The target was a J domain-containing protein from an unclassified Frankia.

Target sequence: MTTDHNLYPVLGVDPSASGRQITRAHRTLMRRHHPDTRMPARQAAQSNHDHDAALRQVVAAYAVLRDPRRRADYEGFR

Starting antibody Fv, numbered sequentially along each chain: VH: QVQLQQSGPELVKPGVSVKISCKASGYDFTKYQLYWVKQRPGQGLEWIGWIFARFDVTKYNEKFKGKATLTADTSSSTASMQLSSLTSEDSAVYFCARNGSSPKSYWGQGTSVTVSS VL: DIVLTQSPASLAVSLGQRATISCRASESLLDNGTNYLNWYQQKPGQPPKLLIYRASRLASGIPARFSGSGSRTDFTLTINPVEADDVATYYCQQSVDDVYTFGSGTKLEIK

In silico complex, binder last:
């Protein structure tokens, strides 16, 4: 779990986002940061650390927001 | 106090382009989507698209692809929309907005664009 | 695109009475147990103002005489009792899909 108190910007979605929108946003960001699909590296060494950190944040945010129960708990806890 | 302050009214001739802006304050501009909505005189509301400045990601209503271009400048916390090849059908009030389904939404005051022959 | 059909297009209601506005969606707005249907109020010369979100939840600062109900494809905004300040146009709006759409609007007047 990230230490970010607002998980929605990690996925680039609005707090009003539906599950469909969350899943689609997750897919988009995985392509952007994933080693198999990320942009070829004119800044490869430094960019790889940045992409890997971003990937971990996206995965953690999605794990909470994809699950209706965990999302509801997160919204209530906030 | 979240505020979205839009640029002033535009009176323009057909065939040119116009760029209208929406300056955000009172929140982190990079953490929320910003939407654009069109309303022609006496008509309903049409969603144009949104931009998320952190990732420079946009989504458009297909109707507005080629007509509207959304950009954002994070250093000035300003979103902009360019409308190209203006016709009388583009005469409308354009709103920028943030958040749609949370307990509160935030809207700019609207920018009137009038395309006169 | 998801089409939202509002009825009626206009409505005249006496002060103190109940106004009921209907919104029908061309496909279900239910996603993970939540209906992504919002209601907005708009007065001339003003931006829209959020009244109801997620079909039935009252937005901040909105009086309890506004309520929303319904699920999947059929939704209702109820104003009870109607007050003079409620003269406006009302729009439903869906946010279940990436392309948001609005209903055509319902104009409320006092008779």
């Amino acid at each position: 779990m990230t230490t970010d108190h607002n998980l929605y910007p990690v996925l680039g979605v609005d707090p009003s986002a539906s599950g469909r929108q969350i899943t689609r946003a997750h897919r988009t960001l995985m392509r952007r940061h994933h080693p198999d699909t990320r942009m070829p590296a004119r800044q490869a060494a430094q960019s790889n650390h940045d992409h890997d950190a971003a990937l971990r944040q996206v995965v953690a945010a999605y794990a909470v927001l994809r699950d209706p129960r965990r999302r509801a708990d997160y919204e209530g806890f906030r | 106090q979240v505020q979205l302050q839009q640029s002033g009214p535009e009176l323009v001739k057909p065939g040119v382009s116009v760029k209208i802006s929406c300056k955000a304050s009172g929140y982190d501009f990079t953490k929320y989507q910003l939407y654009w909505v069109k309303q022609r005189p006496g008509q309903g509301l049409e969603w144009i698209g949104w931009i998320f400045a952190r990732f420079d990601v946009t989504k458009y209503n297909e109707k507005f692809k080629g007509k509207a271009t959304l950009t954002a400048d994070t250093s000035s916390s300003t979103a902009s929309m360019q409308l190209s090849s203006l016709t009388s059908e583009d005469s409308a009030v354009y709103f920028c907005a943030r958040n749609g389904s949370s307990p509160k939404s935030y809207w700019g005051q609207g920018t009137s664009v009038t395309v006169s022959s | 695109d998801i089409v939202l059909t509002q009825s009626p297009a206009s409505l005249a209601v006496s002060l103190g009475q109940r106004a009921t506005i209907s919104c029908r969606a061309s496909e279900s707005l239910l996603d993970n147990g939540t209906n992504y249907l919002n209601w907005y109020q708009q007065k001339p010369g003003q931006p829209p103002k959020l009244l109801i979100y997620r079909a039935s939840r009252l937005a901040s600062g909105i009086p309890a005489r506004f309520s929303g109900s319904g699920s999947r494809t059929d939704f209702t905004l109820t104003i009870n009792p109607v007050e003079a300040d409620d003269v406006a146009t009302y729009y439903c709006q869906q946010s279940v899909d990436d392309v948001y759409t609005f209903g055509s609007g319902t104009k409320l007047e006092i008779k």

All structures and changes in binding were predicted computationally, and none was confirmed by measurement.

When introduced into the starting binder, heavy R54Y/F55I was predicted to improve binding. In CDR-H2, arginine had only grazed target P9 and V10, whereas tyrosine rested against P9, plausibly a better match for the nonpolar proline ring. Isoleucine gave up the phenylalanine's contact with target V10 but kept G12, L29 and a backbone hydrogen bond to R32. Both substitutions were retained in the parent, the design on which further variants were built.

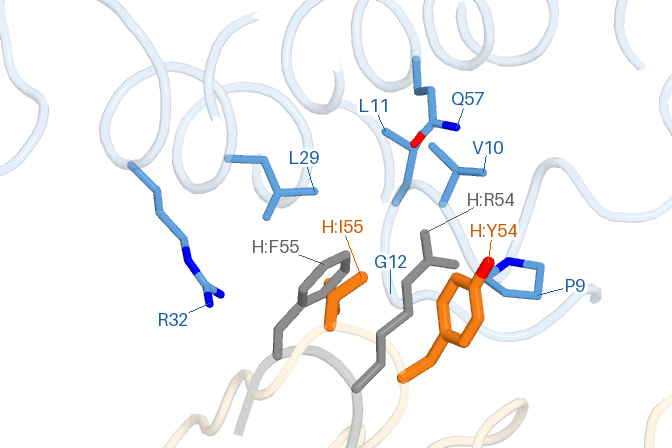
Heavy R54Y/F55I near target P9, V10, G12, L29 and R32, with old side chains gray, new ones orange and target residues blue. These views use one predicted model apiece and draw its polar contacts as dashes; the text counts only contacts that most of the models share.

The binder with heavy Y32E/light Y100W was expected to bind less avidly than the parent. The CDR-H1 tyrosine had lain against target P15, while glutamate merely brushed D14, probably trading a ring contact for an unfavorable pairing of acids. In CDR-L3, tryptophan remained as marginal to target Q21 as tyrosine had been.

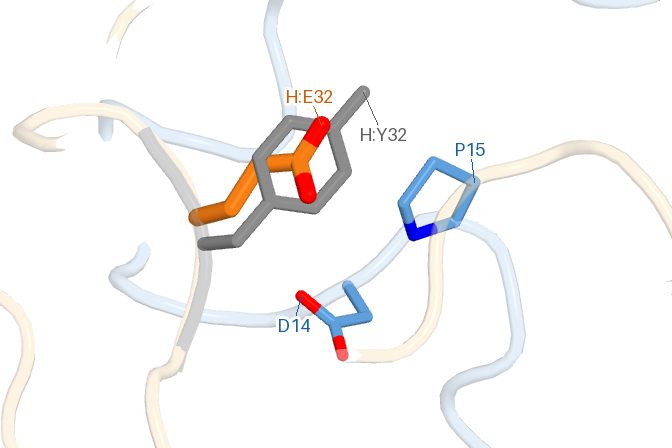
Heavy Y32E beside target D14 and P15.

With heavy Q33L/Y54K, the modelled complex was far less stable. No reliable binding arrangement emerged. Leucine could not reproduce the glutamine's side-chain hydrogen bond to the backbone of target G12, and lysine removed the ring beside P9. Either loss might have been responsible.

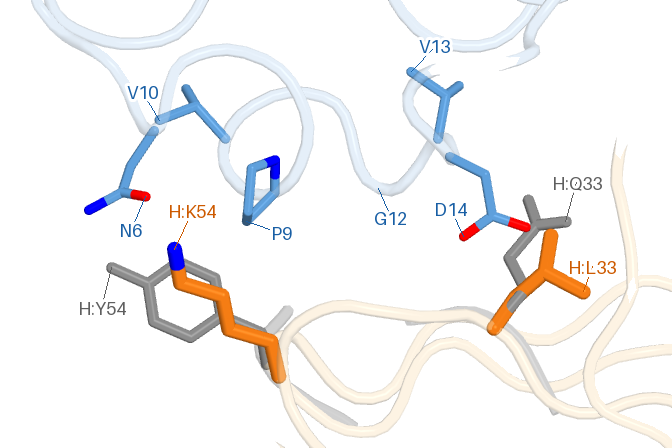
Heavy Q33L/Y54K, overlaid on the parent's pose, near target P9, G12 and D14.

Introduced into the parent, light E27D/Y36L produced a large predicted loss in binding. This variant also could not be placed with confidence. In CDR-L1, E27 had formed a salt bridge with target R20 and Y36 had covered A17 and S18, so the shorter replacements may have fallen out of reach.

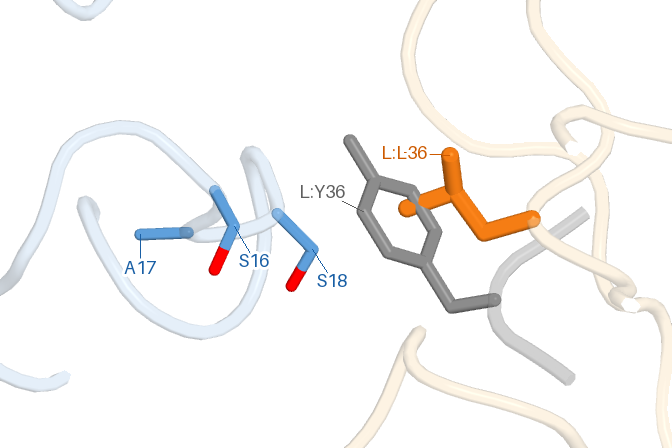
Light Y36L beside target S16, A17 and S18.

Heavy F52L/light D97T had essentially no computed effect on binding, and the parent was kept. Leucine preserved the phenylalanine's contacts with target P9, G12 and V13, suggesting that aliphatic bulk could serve here. Threonine kept the backbone hydrogen bond to target Q21 but lost the salt bridge to R24, which therefore appeared dispensable.

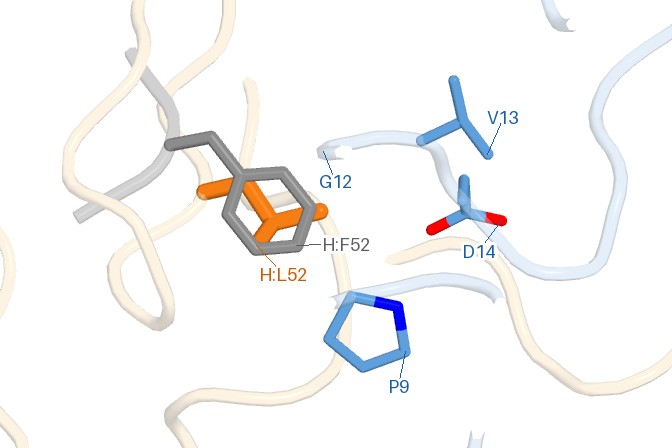
Heavy F52L against target P9, G12 and V13.

The binder with light D31H/D97W was predicted to bind far less avidly than the parent. No dependable pose was found. D31 had sat against target S18 and G19 and hydrogen-bonded to the backbone of G19 and R20. These residues begin a helix, where exposed amides typically favor a small acceptor such as aspartate. Histidine probably fitted poorly, although the bulky tryptophan, replacing the partner of target R24, may have contributed.

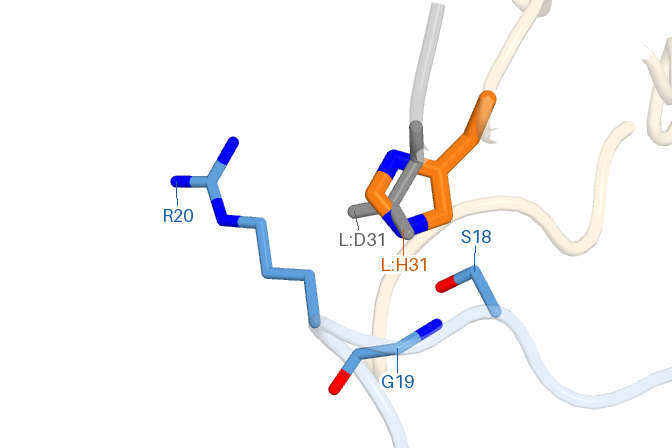
Light D31H beside target S18, G19 and R20.

On acquiring heavy Q33R/light S95N, the complex was predicted to become more stable. Arginine kept the glutamine's hydrogen bonds to target G12 and D14, and asparagine kept the serine's backbone bond to Q21. Elsewhere, light S28 gained a backbone hydrogen bond and light D31 a salt bridge, both with target R20. A positive charge near target D14 may also have helped, but the substitutions were not tested separately. This variant became the parent.

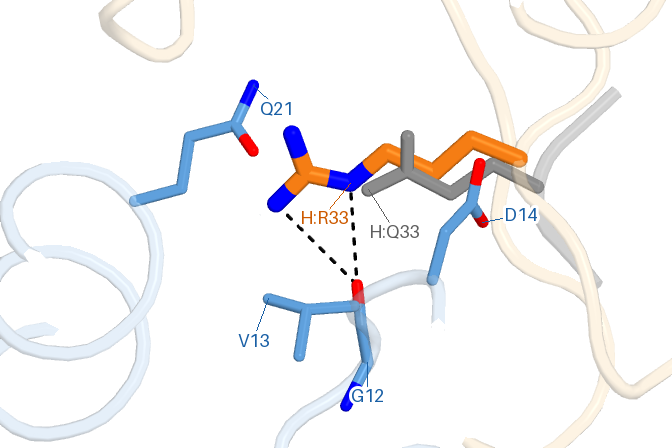
Heavy Q33R near target G12, V13, D14 and Q21.

Introduced into this new parent, heavy K31N/R33N caused a large loss in computed binding. N31 exchanged the lysine's contact with target P9 for a hydrogen bond to N6. N33 still met target D14 but no longer bonded to G12, perhaps being too short. Backbone bonds to target R20, Q21 and R32 also disappeared, suggesting a wider loosening.

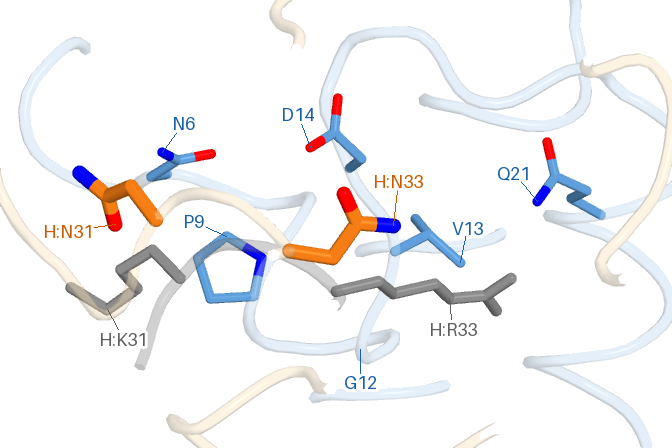
Heavy K31N/R33N near target N6, P9, G12 and D14.

Heavy K31N/S102P was predicted to impair binding. Here asparagine maintained the contact with target P9, and proline in CDR-H3 skimmed S16 much as serine had. These local contacts did not explain the decline, although the more distant salt bridge between light D31 and target R20 was lost.

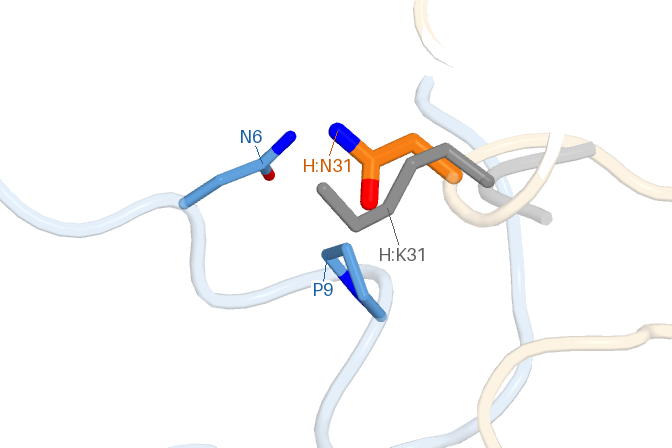
Heavy K31N beside target N6 and P9.

The binder with heavy K31Y/light V96D was expected to bind less avidly than the parent. Tyrosine still touched target P9, and aspartate added a hydrogen bond to S18 and a salt bridge to R20 to the valine's contacts. However, light D31 lost its own bridge to R20, and heavy Y32 left target P15. The new acid may simply have competed for an arginine that already had a partner.

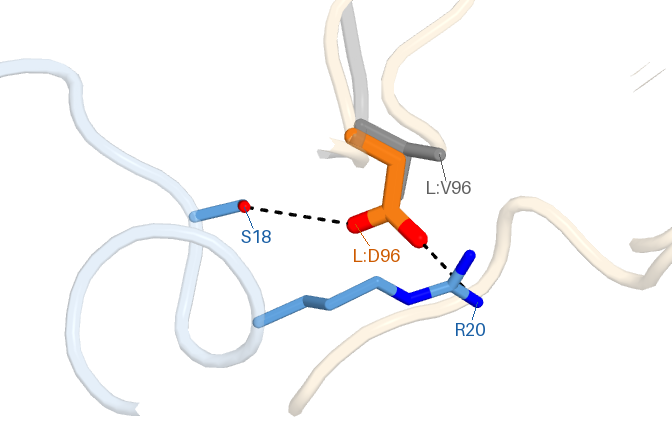
Light V96D beside target S18 and R20.

With heavy K31N/light Y100L, the modelled complex was about as stable as before, and the parent stood. Asparagine again met target P9, while leucine gave up the tyrosine's faint contact with Q21. This tolerance suggested that R33N and S102P, rather than K31N, had driven the earlier losses.

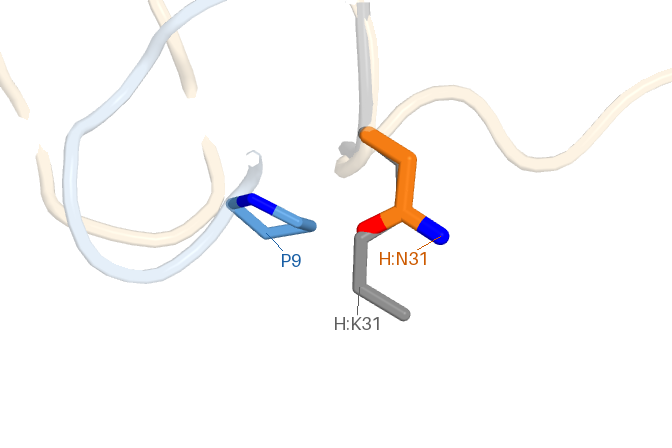
Heavy K31N beside target P9.

Introduced into the parent, heavy R33H/light Y36V produced a large predicted loss in binding. Histidine bonded to the backbone of target G12 but not to D14, and valine touched S18 but not A17. The binder shifted, drawing heavy F52 away from target P9 and V13. Keeping the G12 bond was evidently insufficient.

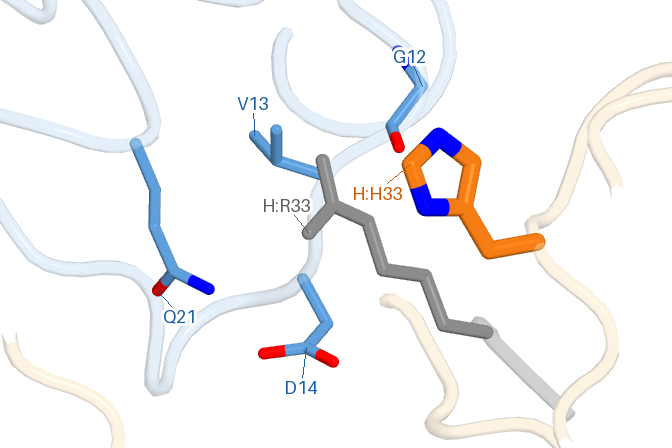
Heavy R33H near target G12, V13 and D14.

When introduced into this binder, heavy Y32L/light L29T severely impaired predicted binding. Tyrosine had rested on target D14 and P15, whereas leucine only grazed V13 and D14. Threonine lost a slight contact with target R20, and the binder moved, shedding several CDR-H2 contacts. Together with Y32E, this pointed to a preference for a ring beside target P15.

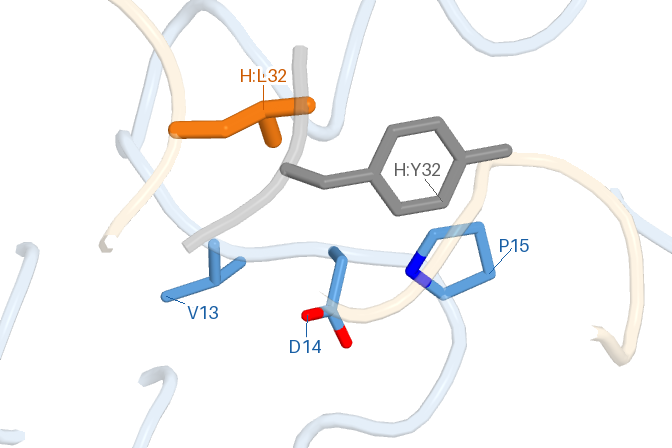
Heavy Y32L near target V13, D14 and P15.

The binder with heavy F52Y/S101V was computed to bind less avidly than the parent. Tyrosine retained target P9 and G12 but lost V13, possibly because its hydroxyl was awkward at a site that had accepted phenylalanine and leucine. Valine lost the serine's marginal contact with target S16, and light S28 and D31 gave up bonds to R20.

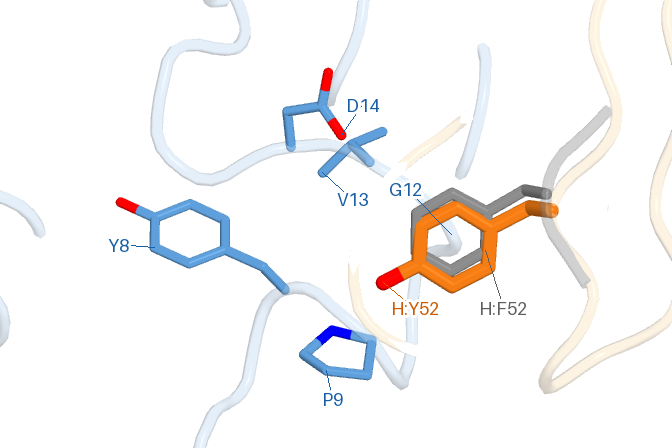
Heavy F52Y against target P9, G12 and V13.

With heavy R33A/F52A, the complex was predicted to be less stable. A33 made no persistent contact, and A52 reached only target G12. Heavy W50 picked up contacts with target V13 and D14, which may explain why removing both large side chains cost less than the variants carrying N33 or H33.

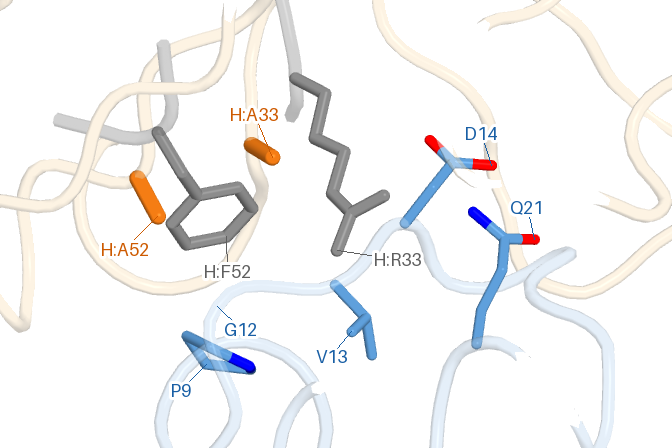
Heavy R33A/F52A near target P9, G12, V13 and D14.

Introduced into the parent, light D31P/D98N led to a large predicted loss in binding. The resulting arrangement was too uncertain to interpret. Proline lacked the carboxylate that had engaged the backbone of target G19 and R20 and the charge of R20, making it the likelier cause, although D98 had also touched target R24.

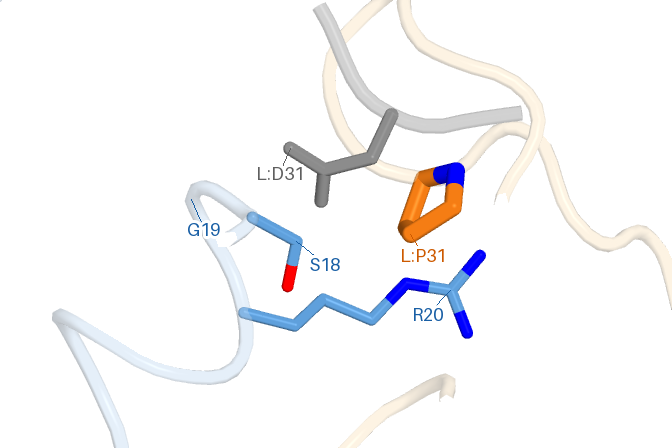
Light D31P, overlaid on the parent's pose, beside target S18, G19 and R20.

Heavy R33K/I55M was predicted to impair binding severely. Lysine kept the charge but neither of the arginine's hydrogen bonds to target G12 and D14, suggesting that charge alone was inadequate. Methionine still lay against target G12 and L29, but both it and heavy D56 lost their backbone bonds to R32.

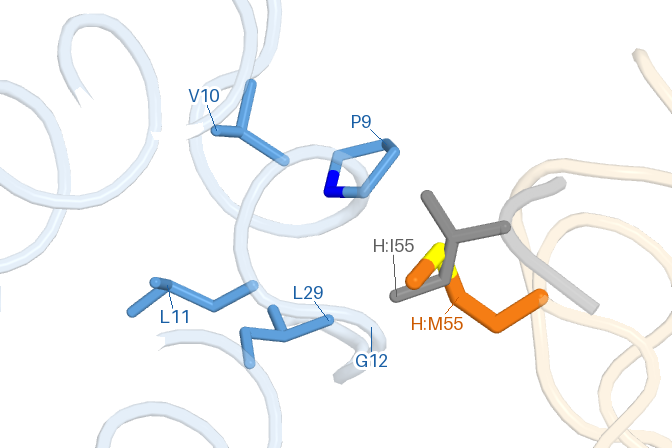
Heavy I55M near target G12 and L29.

The binder with light D31E/Y100F was expected to bind far less avidly than the parent. Glutamate reproduced the aspartate's contacts with target S18, G19 and R20, and phenylalanine stayed peripheral to Q21, so local contacts offered no explanation. The longer acid may have displaced the binder slightly, since heavy Y32 left target P15 and heavy R33 traded its bonds to G12 and D14 for a salt bridge with D14 and a hydrogen bond to Q21.

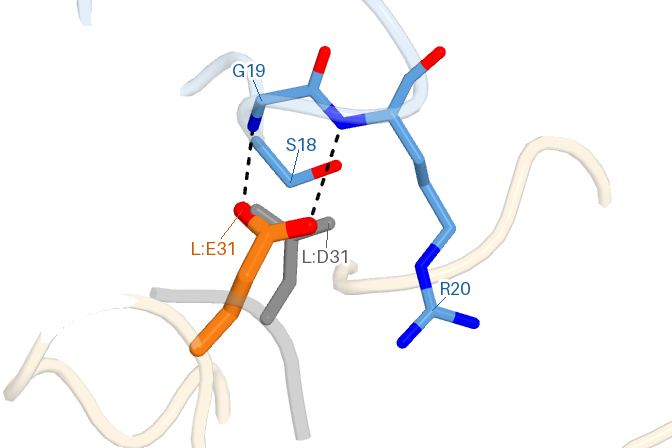
Light D31E beside target S18, G19 and R20.

The best design overall carried heavy Q33R/R54Y/F55I and light S95N. It was predicted to bind far better than the starting antibody, with a confidently modelled interface.

Final sequence: VH: QVQLQQSGPELVKPGVSVKISCKASGYDFTKYRLYWVKQRPGQGLEWIGWIFAYIDVTKYNEKFKGKATLTADTSSSTASMQLSSLTSEDSAVYFCARNGSSPKSYWGQGTSVTVSS VL: DIVLTQSPASLAVSLGQRATISCRASESLLDNGTNYLNWYQQKPGQPPKLLIYRASRLASGIPARFSGSGSRTDFTLTINPVEADDVATYYCQQNVDDVYTFGSGTKLEIK

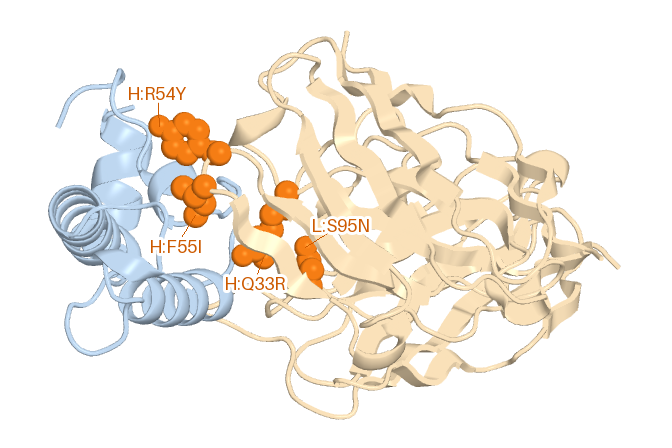
The final complex, with the target pale blue, the binder pale orange and side chains that differ from the start as orange spheres.

On the heavy chain, the predictions favored a nonpolar cover for target P9, G12, V13 and L29, built from phenylalanine or leucine at 52, tyrosine at 54 and isoleucine at 55. They also favored tyrosine at 32 against target P15 and arginine at 33, hydrogen-bonded to the G12 to D14 loop. On the light chain, they favored aspartate at 31 at the start of the helix bearing target G19 and R20, tyrosine at 36 over A17 and S18, and CDR-L3 backbone bonds to S18 and Q21. Heavy 31 and light 97 and 100 appeared more permissive, accepting asparagine, threonine and leucine, respectively.

Because substitutions came in pairs, these preferences remained inferences. The predictions argued against removing the rings at heavy 32 or light 36, shrinking heavy 33 or 52 to alanine, and adding another acid at light 96. Even conservative exchanges, lysine at heavy 33 or glutamate at light 31, accompanied large predicted losses, suggesting that this target required the right side-chain length and hydrogen-bond geometry as well as complementary charge.